Student: The target is a bacterial BMC domain-containing protein.

Target sequence: MAEQALGLVETLGFVGAVEAGDAALKAARVELKGYELATGGLVTVEIVGGVGAVQAAVEAGATAASQVGQLVSKHVIPRPHEELSKILKKQDKATKPPAEAPETHDDLKRMTVPQLRKLARSTKGIGATGRQISDMRKSDLLERIRTARQKG

Starting binder: NPELEAVTDYFARAIERRGISGIEDAARLARELLEDFREDPSISEEDVMMASNLHEAAFILLAKMKANQ

Predicted starting complex, target first:
Amino acid sequence: MAEQALGLVETLGFVGAVEAGDAALKAARVELKGYELATGGLVTVEIVGGVGAVQAAVEAGATAASQVGQLVSKHVIPRPHEELSKILKKQDKATKPPAEAPETHDDLKRMTVPQLRKLARSTKGIGATGRQISDMRKSDLLERIRTARQKG
Amino acid sequence: NPELEAVTDYFARAIERRGISGIEDAARLARELLEDFREDPSISEEDVMMASNLHEAAFILLAKMKANQ
């Protein structure tokens, strides 16, 4: 596996962080790994890619963040050590973002009940209130989501 | 807060795809989340503030994308 550099742009609040992520993706061929939320309203934008691309992306992201919000710090870690890579891998890969097209049925079965409730609440045409969704069991959630997707 | 984290992750994926409709959906989710948080006294003031801030950020980004069309 090729090693990737890690870029970090830390802001106070989401306005700077979202702008930083957008600018970083436009500036270089990098991936937006995600946002890390911390107490005190701190948001860290995590950017991965080749070291030169990450350097350009972080600089562009930090500049954009300082123009629209509050930049706190920026860092580029060219070759994260194994220990740091373990920390980065703790990011929430289990949370599946809604896709333009539905995922396969097998992907839904792998989700936990809390994850399914969140998906159901974000599914248009689900036909259930938030309270009803909270009372549903896993099998009920799966069937409701499947039905709503077929009618969409 | 796991609901806030889920909407934040949705936002990150929408930004990577650069689709205005995805950002509109993320903004709607953030607004709905904020409304739910404001009505739930068990939600910390910090989480309410973060949800409000996420909604604001989504709106600003969406306006920027529409201006560049």
């Amino acid at each position: 596996m090729a090693e990737q550099a890690l870029g970090l742009v830390e802001t106070l609040g989401f306005v700077g962080a979202v702008e930083a992520g957008d600018a970083a993706l436009k500036a270089a061929r990098v991936e937006l790994k995600g946002y890390e939320l911390a107490t005190g309203g701190l948001v860290t934008v995590e950017i991965v890619g080749g070291v030169g691309a990450v350097q350009a992306a972080v600089e562009a992201g930090a500049t954009a963040a300082s123009q629209v919000g509050q930049l706190v710090s920026k860092h580029v870690i060219p070759r994260p050590h194994e220990e740091l890579s373990k920390i980065l891998k703790k990011q929430d890969k289990a949370t599946k973002p809604p896709a333009e097209a539905p995922e396969t049925h097998d992907d839904l079965k792998r989700m936990t009940v809390p994850q399914l409730r969140k998906l159901a609440r974000s599914t248009k045409g689900i036909g259930a209130t938030g309270r009803q969704i909270s009372d549903m069991r896993k099998s009920d959630l799966l069937e409701r989501i499947r039905t709503a997707r077929q009618k969409g | 807060n796991p609901e806030l984290e889920a909407v934040t992750d949705y936002f990150a994926r929408a930004i990577e795809r650069r689709g205005i409709s995805g950002i509109e959906d993320a903004a709607r989710l953030a607004r709905e989340l904020l409304e739910d948080f404001r009505e739930d006294p068990s939600i910390s003031e910090e989480d309410v503030m973060m949800a409000s801030n996420l909604h604001e950020a989504a709106f600003i980004l969406l306006a920027k994308m529409k201006a560049n069309q």

Tutor: All structures here are modelled, and every effect on binding is a prediction rather than a measurement.

Student: What is the predicted impact of E16Q on binding strength?

Tutor: Predicted binding increases, so this variant becomes the running best. Glu16, in the binder's first helix, lies against the target's Leu25 and Leu32 and hydrogen-bonds to the Leu32 backbone. In a shifted pose, Gln16 only grazes those residues and the target's Glu31. Lighter contact doesn't explain a gain, but removing a negative charge near Glu31 may help.

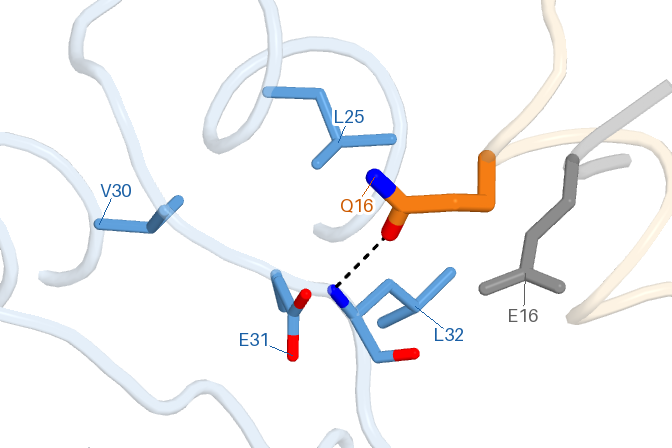
E16Q near the target's Leu25, Val30, Glu31 and Leu32, with the old side chain gray, the new one orange and target residues blue. Throughout, dashed lines are the polar contacts of just the one model drawn; the text follows the consensus of the predictions, so the two can differ.

Student: True or false: compared with the running best, R13Y+Q16F+S42E changes predicted binding very little.

Tutor: False; it deteriorates sharply, and no reliable complex emerges. The binder's Arg13 and loop residue Ser42 have no steady target contact in the running best, while Gln16 brushes the target around Leu32. Aromatic rings may fit poorly there, but the three mutations can't be judged separately.

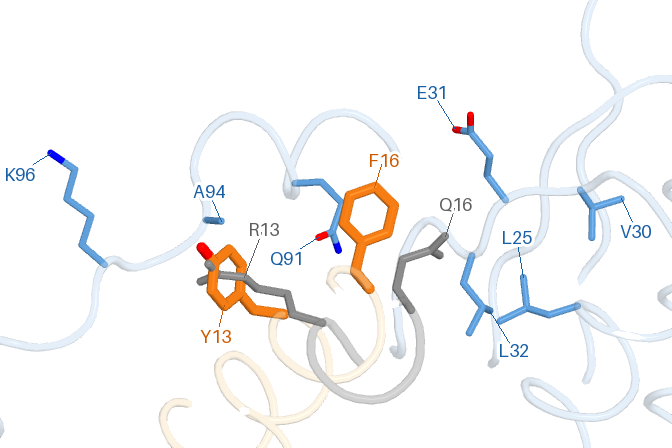
Q16F and R13Y, with target residues including Leu25, Val30, Glu31 and Leu32.

Student: What is the expected affinity change for T8Y?

Tutor: A large decrease, with no dependable pose. Thr8, in the first helix, nestles against the target's Phe14 and Tyr35. Tyrosine probably needs more room than those two rings leave.

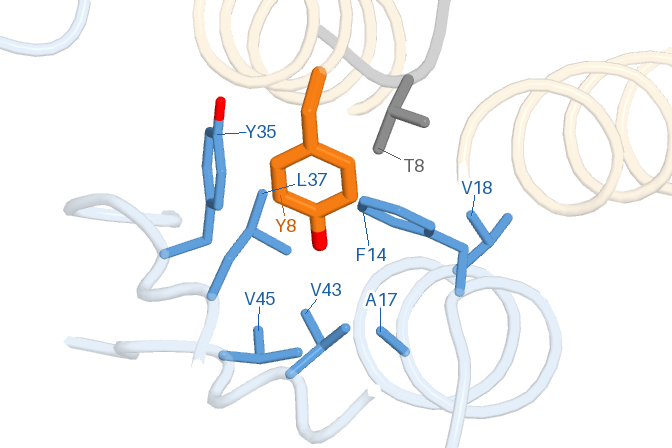
T8Y among target residues including Phe14, Val18, Tyr35 and Leu37.

Student: Give me a call on D9E: keep, cut, or indifferent?

Tutor: Indifferent; predicted binding is flat, so Asp9 stays. The pose moves, but neither acid at this first-helix position holds a contact with the target, and the mutation preserves the charge.

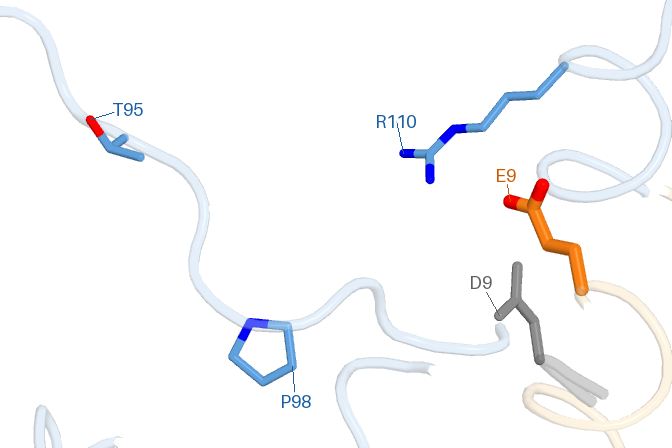
D9E with the target's Thr95, Pro98 and Arg110.

Student: Does S42E+E46Q+L54G retain, exceed, or fall short of the running best's predicted binding?

Tutor: It falls far short, and its placement becomes uncertain. In the binder's third helix, Glu46 hydrogen-bonds to the backbone of the target's Gly40 and Gly41, and Leu54 rests on the target's Phe14. Glutamine could alter those bonds, while glycine removes a hydrophobic side chain and tends to destabilize helices. Either could matter, and S42E isn't ruled out.

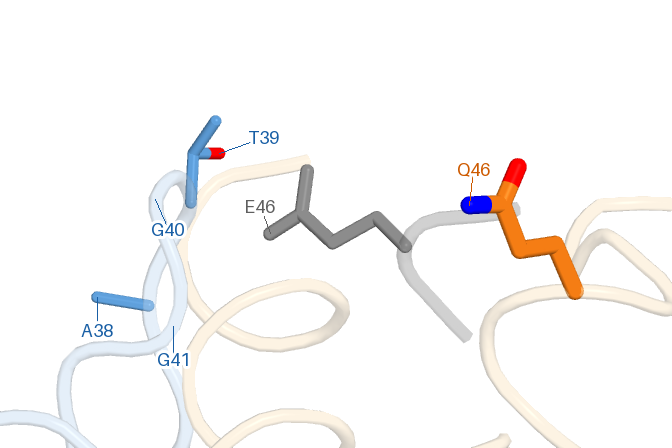
E46Q, overlaid on the earlier pose, by the target's Ala38, Thr39, Gly40 and Gly41.

Student: Could A12E boost affinity for the target?

Tutor: No, it is predicted to reduce binding greatly, leaving no convincing pose. Ala12, in the first helix, sits against the target's Tyr35. Glutamate likely forces a longer, charged side chain into a spot suited to a methyl group.

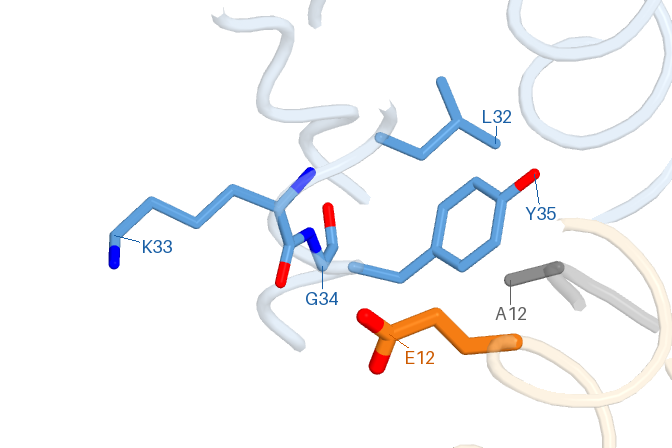
A12E beside the target's Leu32, Lys33, Gly34 and Tyr35.

Student: How does N53S affect modelled binding strength?

Tutor: It increases, making this the new running best. Asn53, in the third helix, touches the target's Gly13 and Phe14 and hydrogen-bonds to the Phe14 backbone. Ser53 keeps the bond and the Phe14 packing but leaves Gly13 as the pose shifts. The shorter polar side chain may let the helix settle more comfortably.

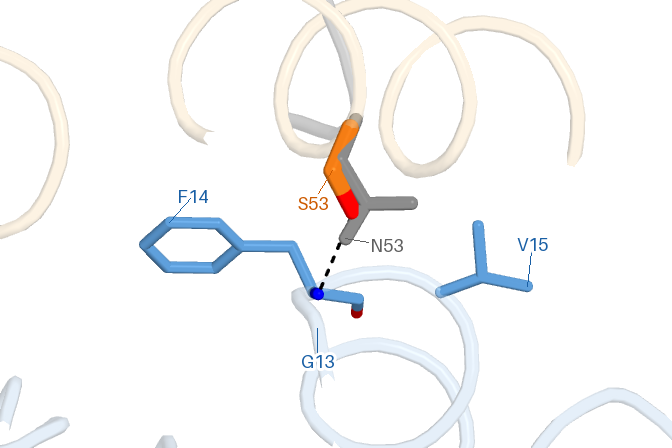
N53S by the target's Gly13, Phe14 and Val15, with the old binder overlaid on the new pose.

Student: True or false: T8V+I15Q+S21E makes little difference to predicted binding.

Tutor: False; it improves greatly, and all three mutations join the running best. Val8 keeps threonine's contacts with the target's Phe14 and Tyr35, offering a similar size with a methyl in place of the hydroxyl. Ile15, also in the first helix, leans on the target's Leu32 and Tyr35. In the shifted pose, Gln15 still meets Leu32 and adds hydrogen bonds to Tyr35 and the target's Val18 backbone. Position 21, in the second helix, has no steady contact before or after. The new bonds and the more hydrophobic valine are plausible contributors, but no mutation earns the credit alone.

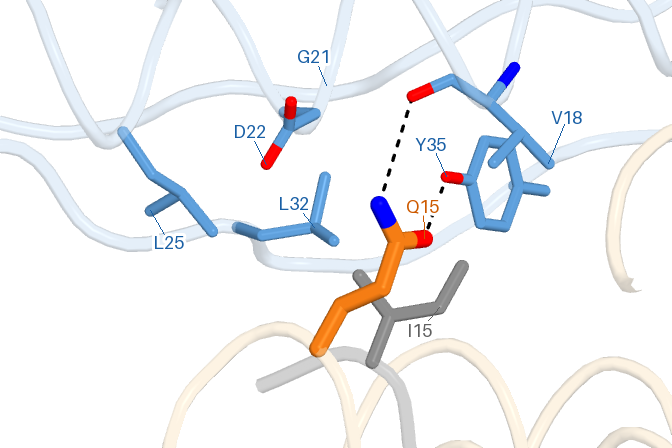
I15Q among target residues including Val18, Asp22, Leu32 and Tyr35.

Student: What affinity change is expected from M50Q+L54K?

Tutor: A steep decrease, with no trustworthy docking. The binder's Met50 covers the target's Phe14, Leu37 and Gly41, and Leu54 also meets Phe14. Putting an amide and a charge against this largely hydrophobic patch is probably costly, though each mutation's share is unknown.

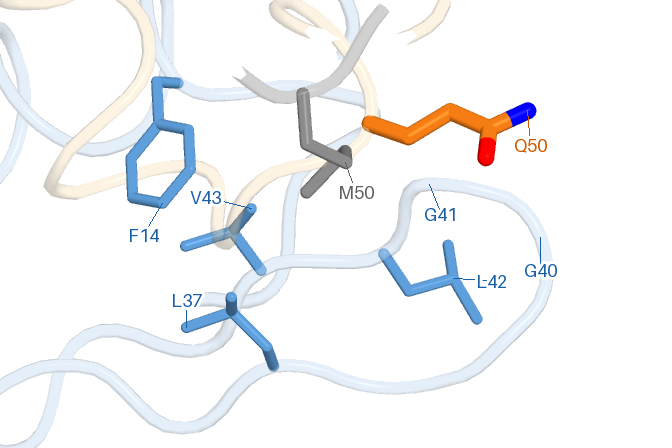
M50Q, overlaid on the earlier pose, near target residues including Phe14, Leu37 and Gly41.

Student: Keep, cut, or indifferent on A58I?

Tutor: Keep; predicted binding improves, and it enters the running best. Neither alanine nor isoleucine at this third-helix position makes steady target contact. As the pose adjusts, the binder's Phe11 gains packing against the target's Tyr35, while the binder's Glu3 loses touch with the target's Gln115. The effect seems indirect, perhaps through packing within the binder.

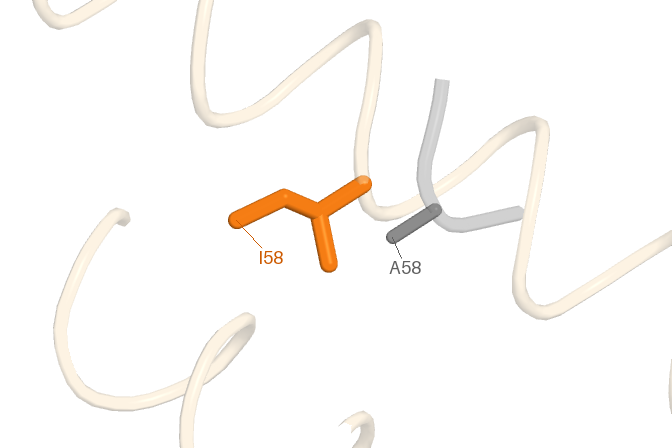
A58I, with no target residue close enough to draw.

Student: Is N1G+A27V predicted to match, exceed, or fall short of the running best?

Tutor: It exceeds it, and both mutations carry forward. Position 1 is the binder's N-terminus and position 27 lies in its second helix. Neither engages the target before or after, so although the pose shifts, the contacts don't explain the gain.

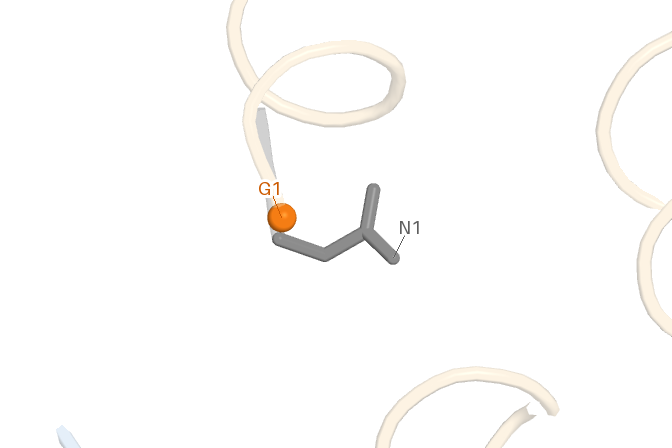
N1G, with the old binder overlaid on the new pose and no target residue close enough to draw.

Student: Might E39F strengthen binding?

Tutor: No, predicted binding stays level, and Glu39 remains. Despite a change in pose, neither residue at this second-helix position has a lasting target contact, so the new ring seems to find no partner there.

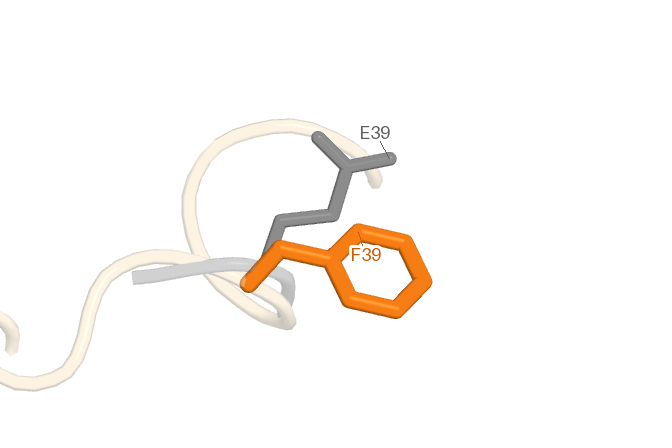
E39F, with the old binder overlaid on the new pose and no target residue within drawing range.

Student: What does D9Q do to computed binding strength?

Tutor: It is essentially unaffected, so the running best stands. The pose shifts, but Gln9, like Asp9, forms no steady contact. Together with D9E, this suggests the charge here matters little.

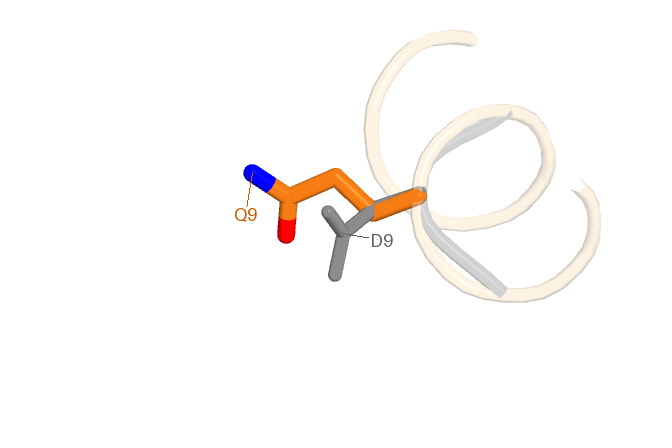
D9Q, with the old binder overlaid on the new pose and no target residue near enough to show.

Student: True or false: E3R changes predicted binding very little.

Tutor: True, and it isn't carried forward. Glu3, early in the first helix, has no steady target contact in the running best. Arginine reverses the charge and the pose moves, but it gains no contact either.

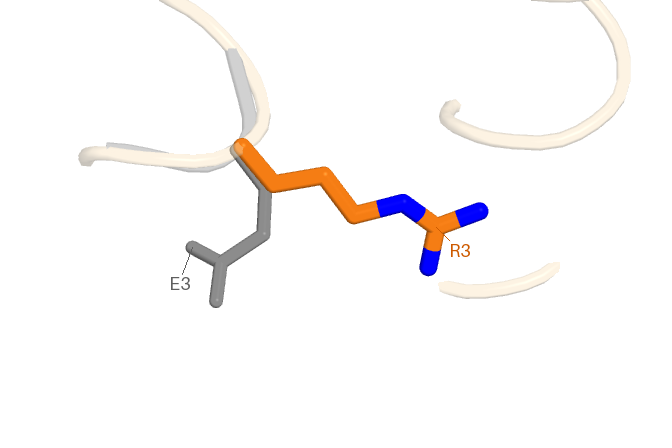
E3R, with the old binder overlaid on the new pose and no target residue close enough to draw.

Student: What is the expected affinity change for L54I?

Tutor: A large decrease, with no credible pose. Leu54 packs against the target's Phe14. Isoleucine is just as hydrophobic but branches nearer the backbone, so shape probably matters, either against Phe14 or within the binder. Both earlier variants that replace Leu54 also fare badly, though they carry other mutations.

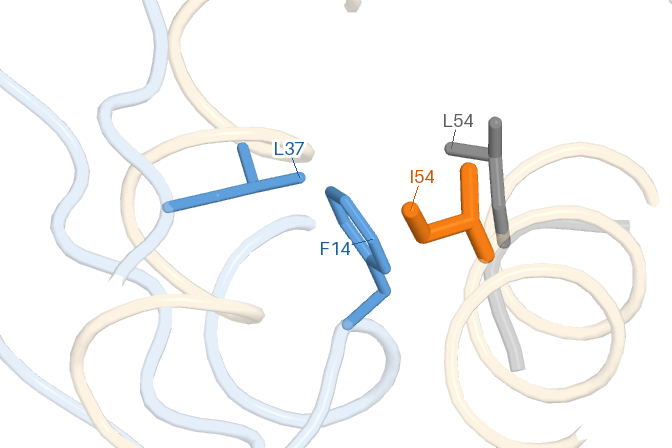
L54I, overlaid on the earlier pose, beside the target's Phe14 and Leu37.

Student: What's your call on E3A: keep, cut, or indifferent?

Tutor: Cut; predicted binding worsens severely, and the binder can't be placed with confidence. Glu3 has no steady contact to lose, so the contacts don't explain this. Losing the negative charge is an unlikely cause, since arginine is tolerated.

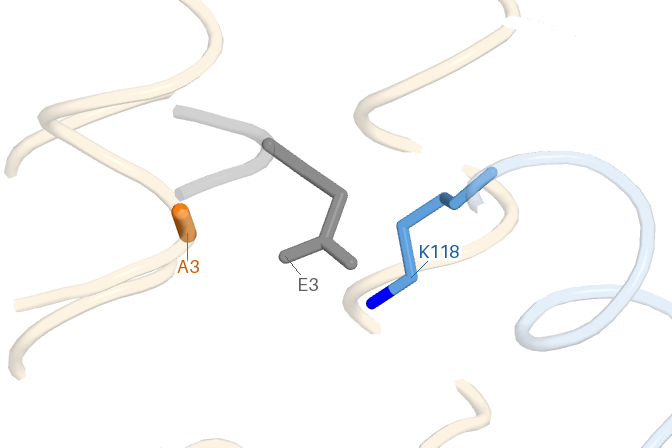
E3A, overlaid on the earlier pose, with the target's Lys118.

Student: Does E56F retain, exceed, or fall short of the running best's modelled binding?

Tutor: It falls far short, with no well-defined complex. Glu56, in the third helix, lies against the target's Val15. Phenylalanine might seem a natural partner for valine, but its rigid ring may not fit where flexible glutamate can pack its carbon chain and turn its charge toward water.

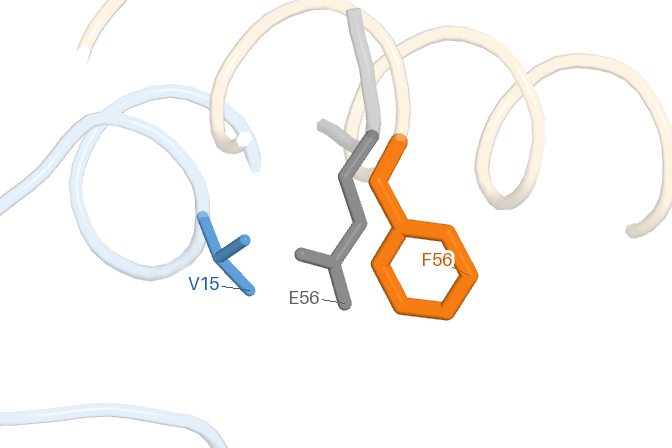
E56F, overlaid on the earlier pose, next to the target's Val15.

Student: Could E3K boost affinity?

Tutor: No, predicted binding stays level, and Glu3 is kept. The pose shifts, with lysine no more engaged with the target than glutamate. Long, charged side chains of either sign seem acceptable here, for reasons the contacts don't reveal.

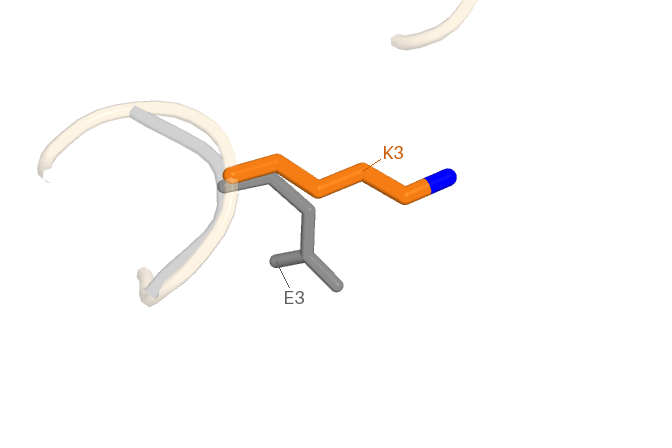
E3K, with the old binder overlaid on the new pose and no target residue near enough to show.

Student: Which design is best overall?

Tutor: The one carrying N1G+T8V+I15Q+E16Q+S21E+A27V+N53S+A58I. It is predicted to bind far better than the starting design, with a confidently modelled interface.

Final binder: GPELEAVVDYFARAQQRRGIEGIEDAVRLARELLEDFREDPSISEEDVMMASSLHEAIFILLAKMKANQ

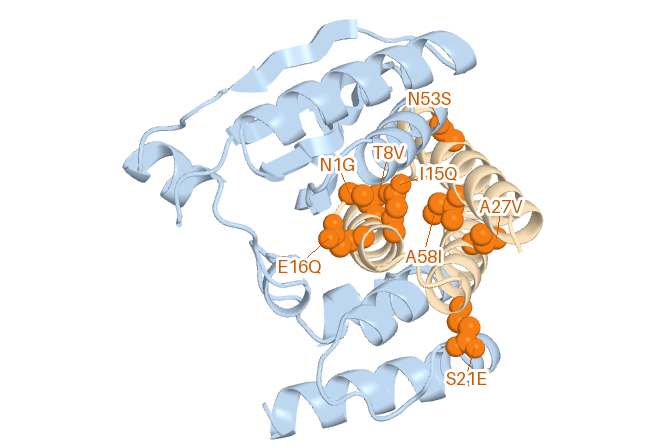
The whole final complex, with the target pale blue, the binder pale orange and side chains that differ from the start as orange spheres.

Student: What does this target want from a binder?

Tutor: The predictions favor close hydrophobic packing around the target's Phe14, Val15, Val18, Tyr35 and Leu37. The binder's first helix supplies Leu4, Phe11 and the compact Val8 and Ala12; its third supplies Met50, Leu54, Ala57, Ile60 and Leu61, with Glu56 alongside Val15.

They also favor polar groups that reach the target's backbone. In the final model, the binder's Gln15 bonds to Val18 as well as to Tyr35, Gln16 to Leu32, Glu46 to Gly40, and the small Ser53 to Phe14. The binder's Lys64 forms salt bridges with the target's Glu19 and Asp22, though it sits near the like-charged Lys26 and no variant tests it.

The predictions argue against aromatic bulk at binder positions 8 and 56, glutamate at 12, alanine at 3, and replacing Leu54 even with isoleucine. Positions 9 and 39 tolerate the mutations tried, while the gains from A58I and N1G+A27V suggest that residues outside the interface also deserve attention.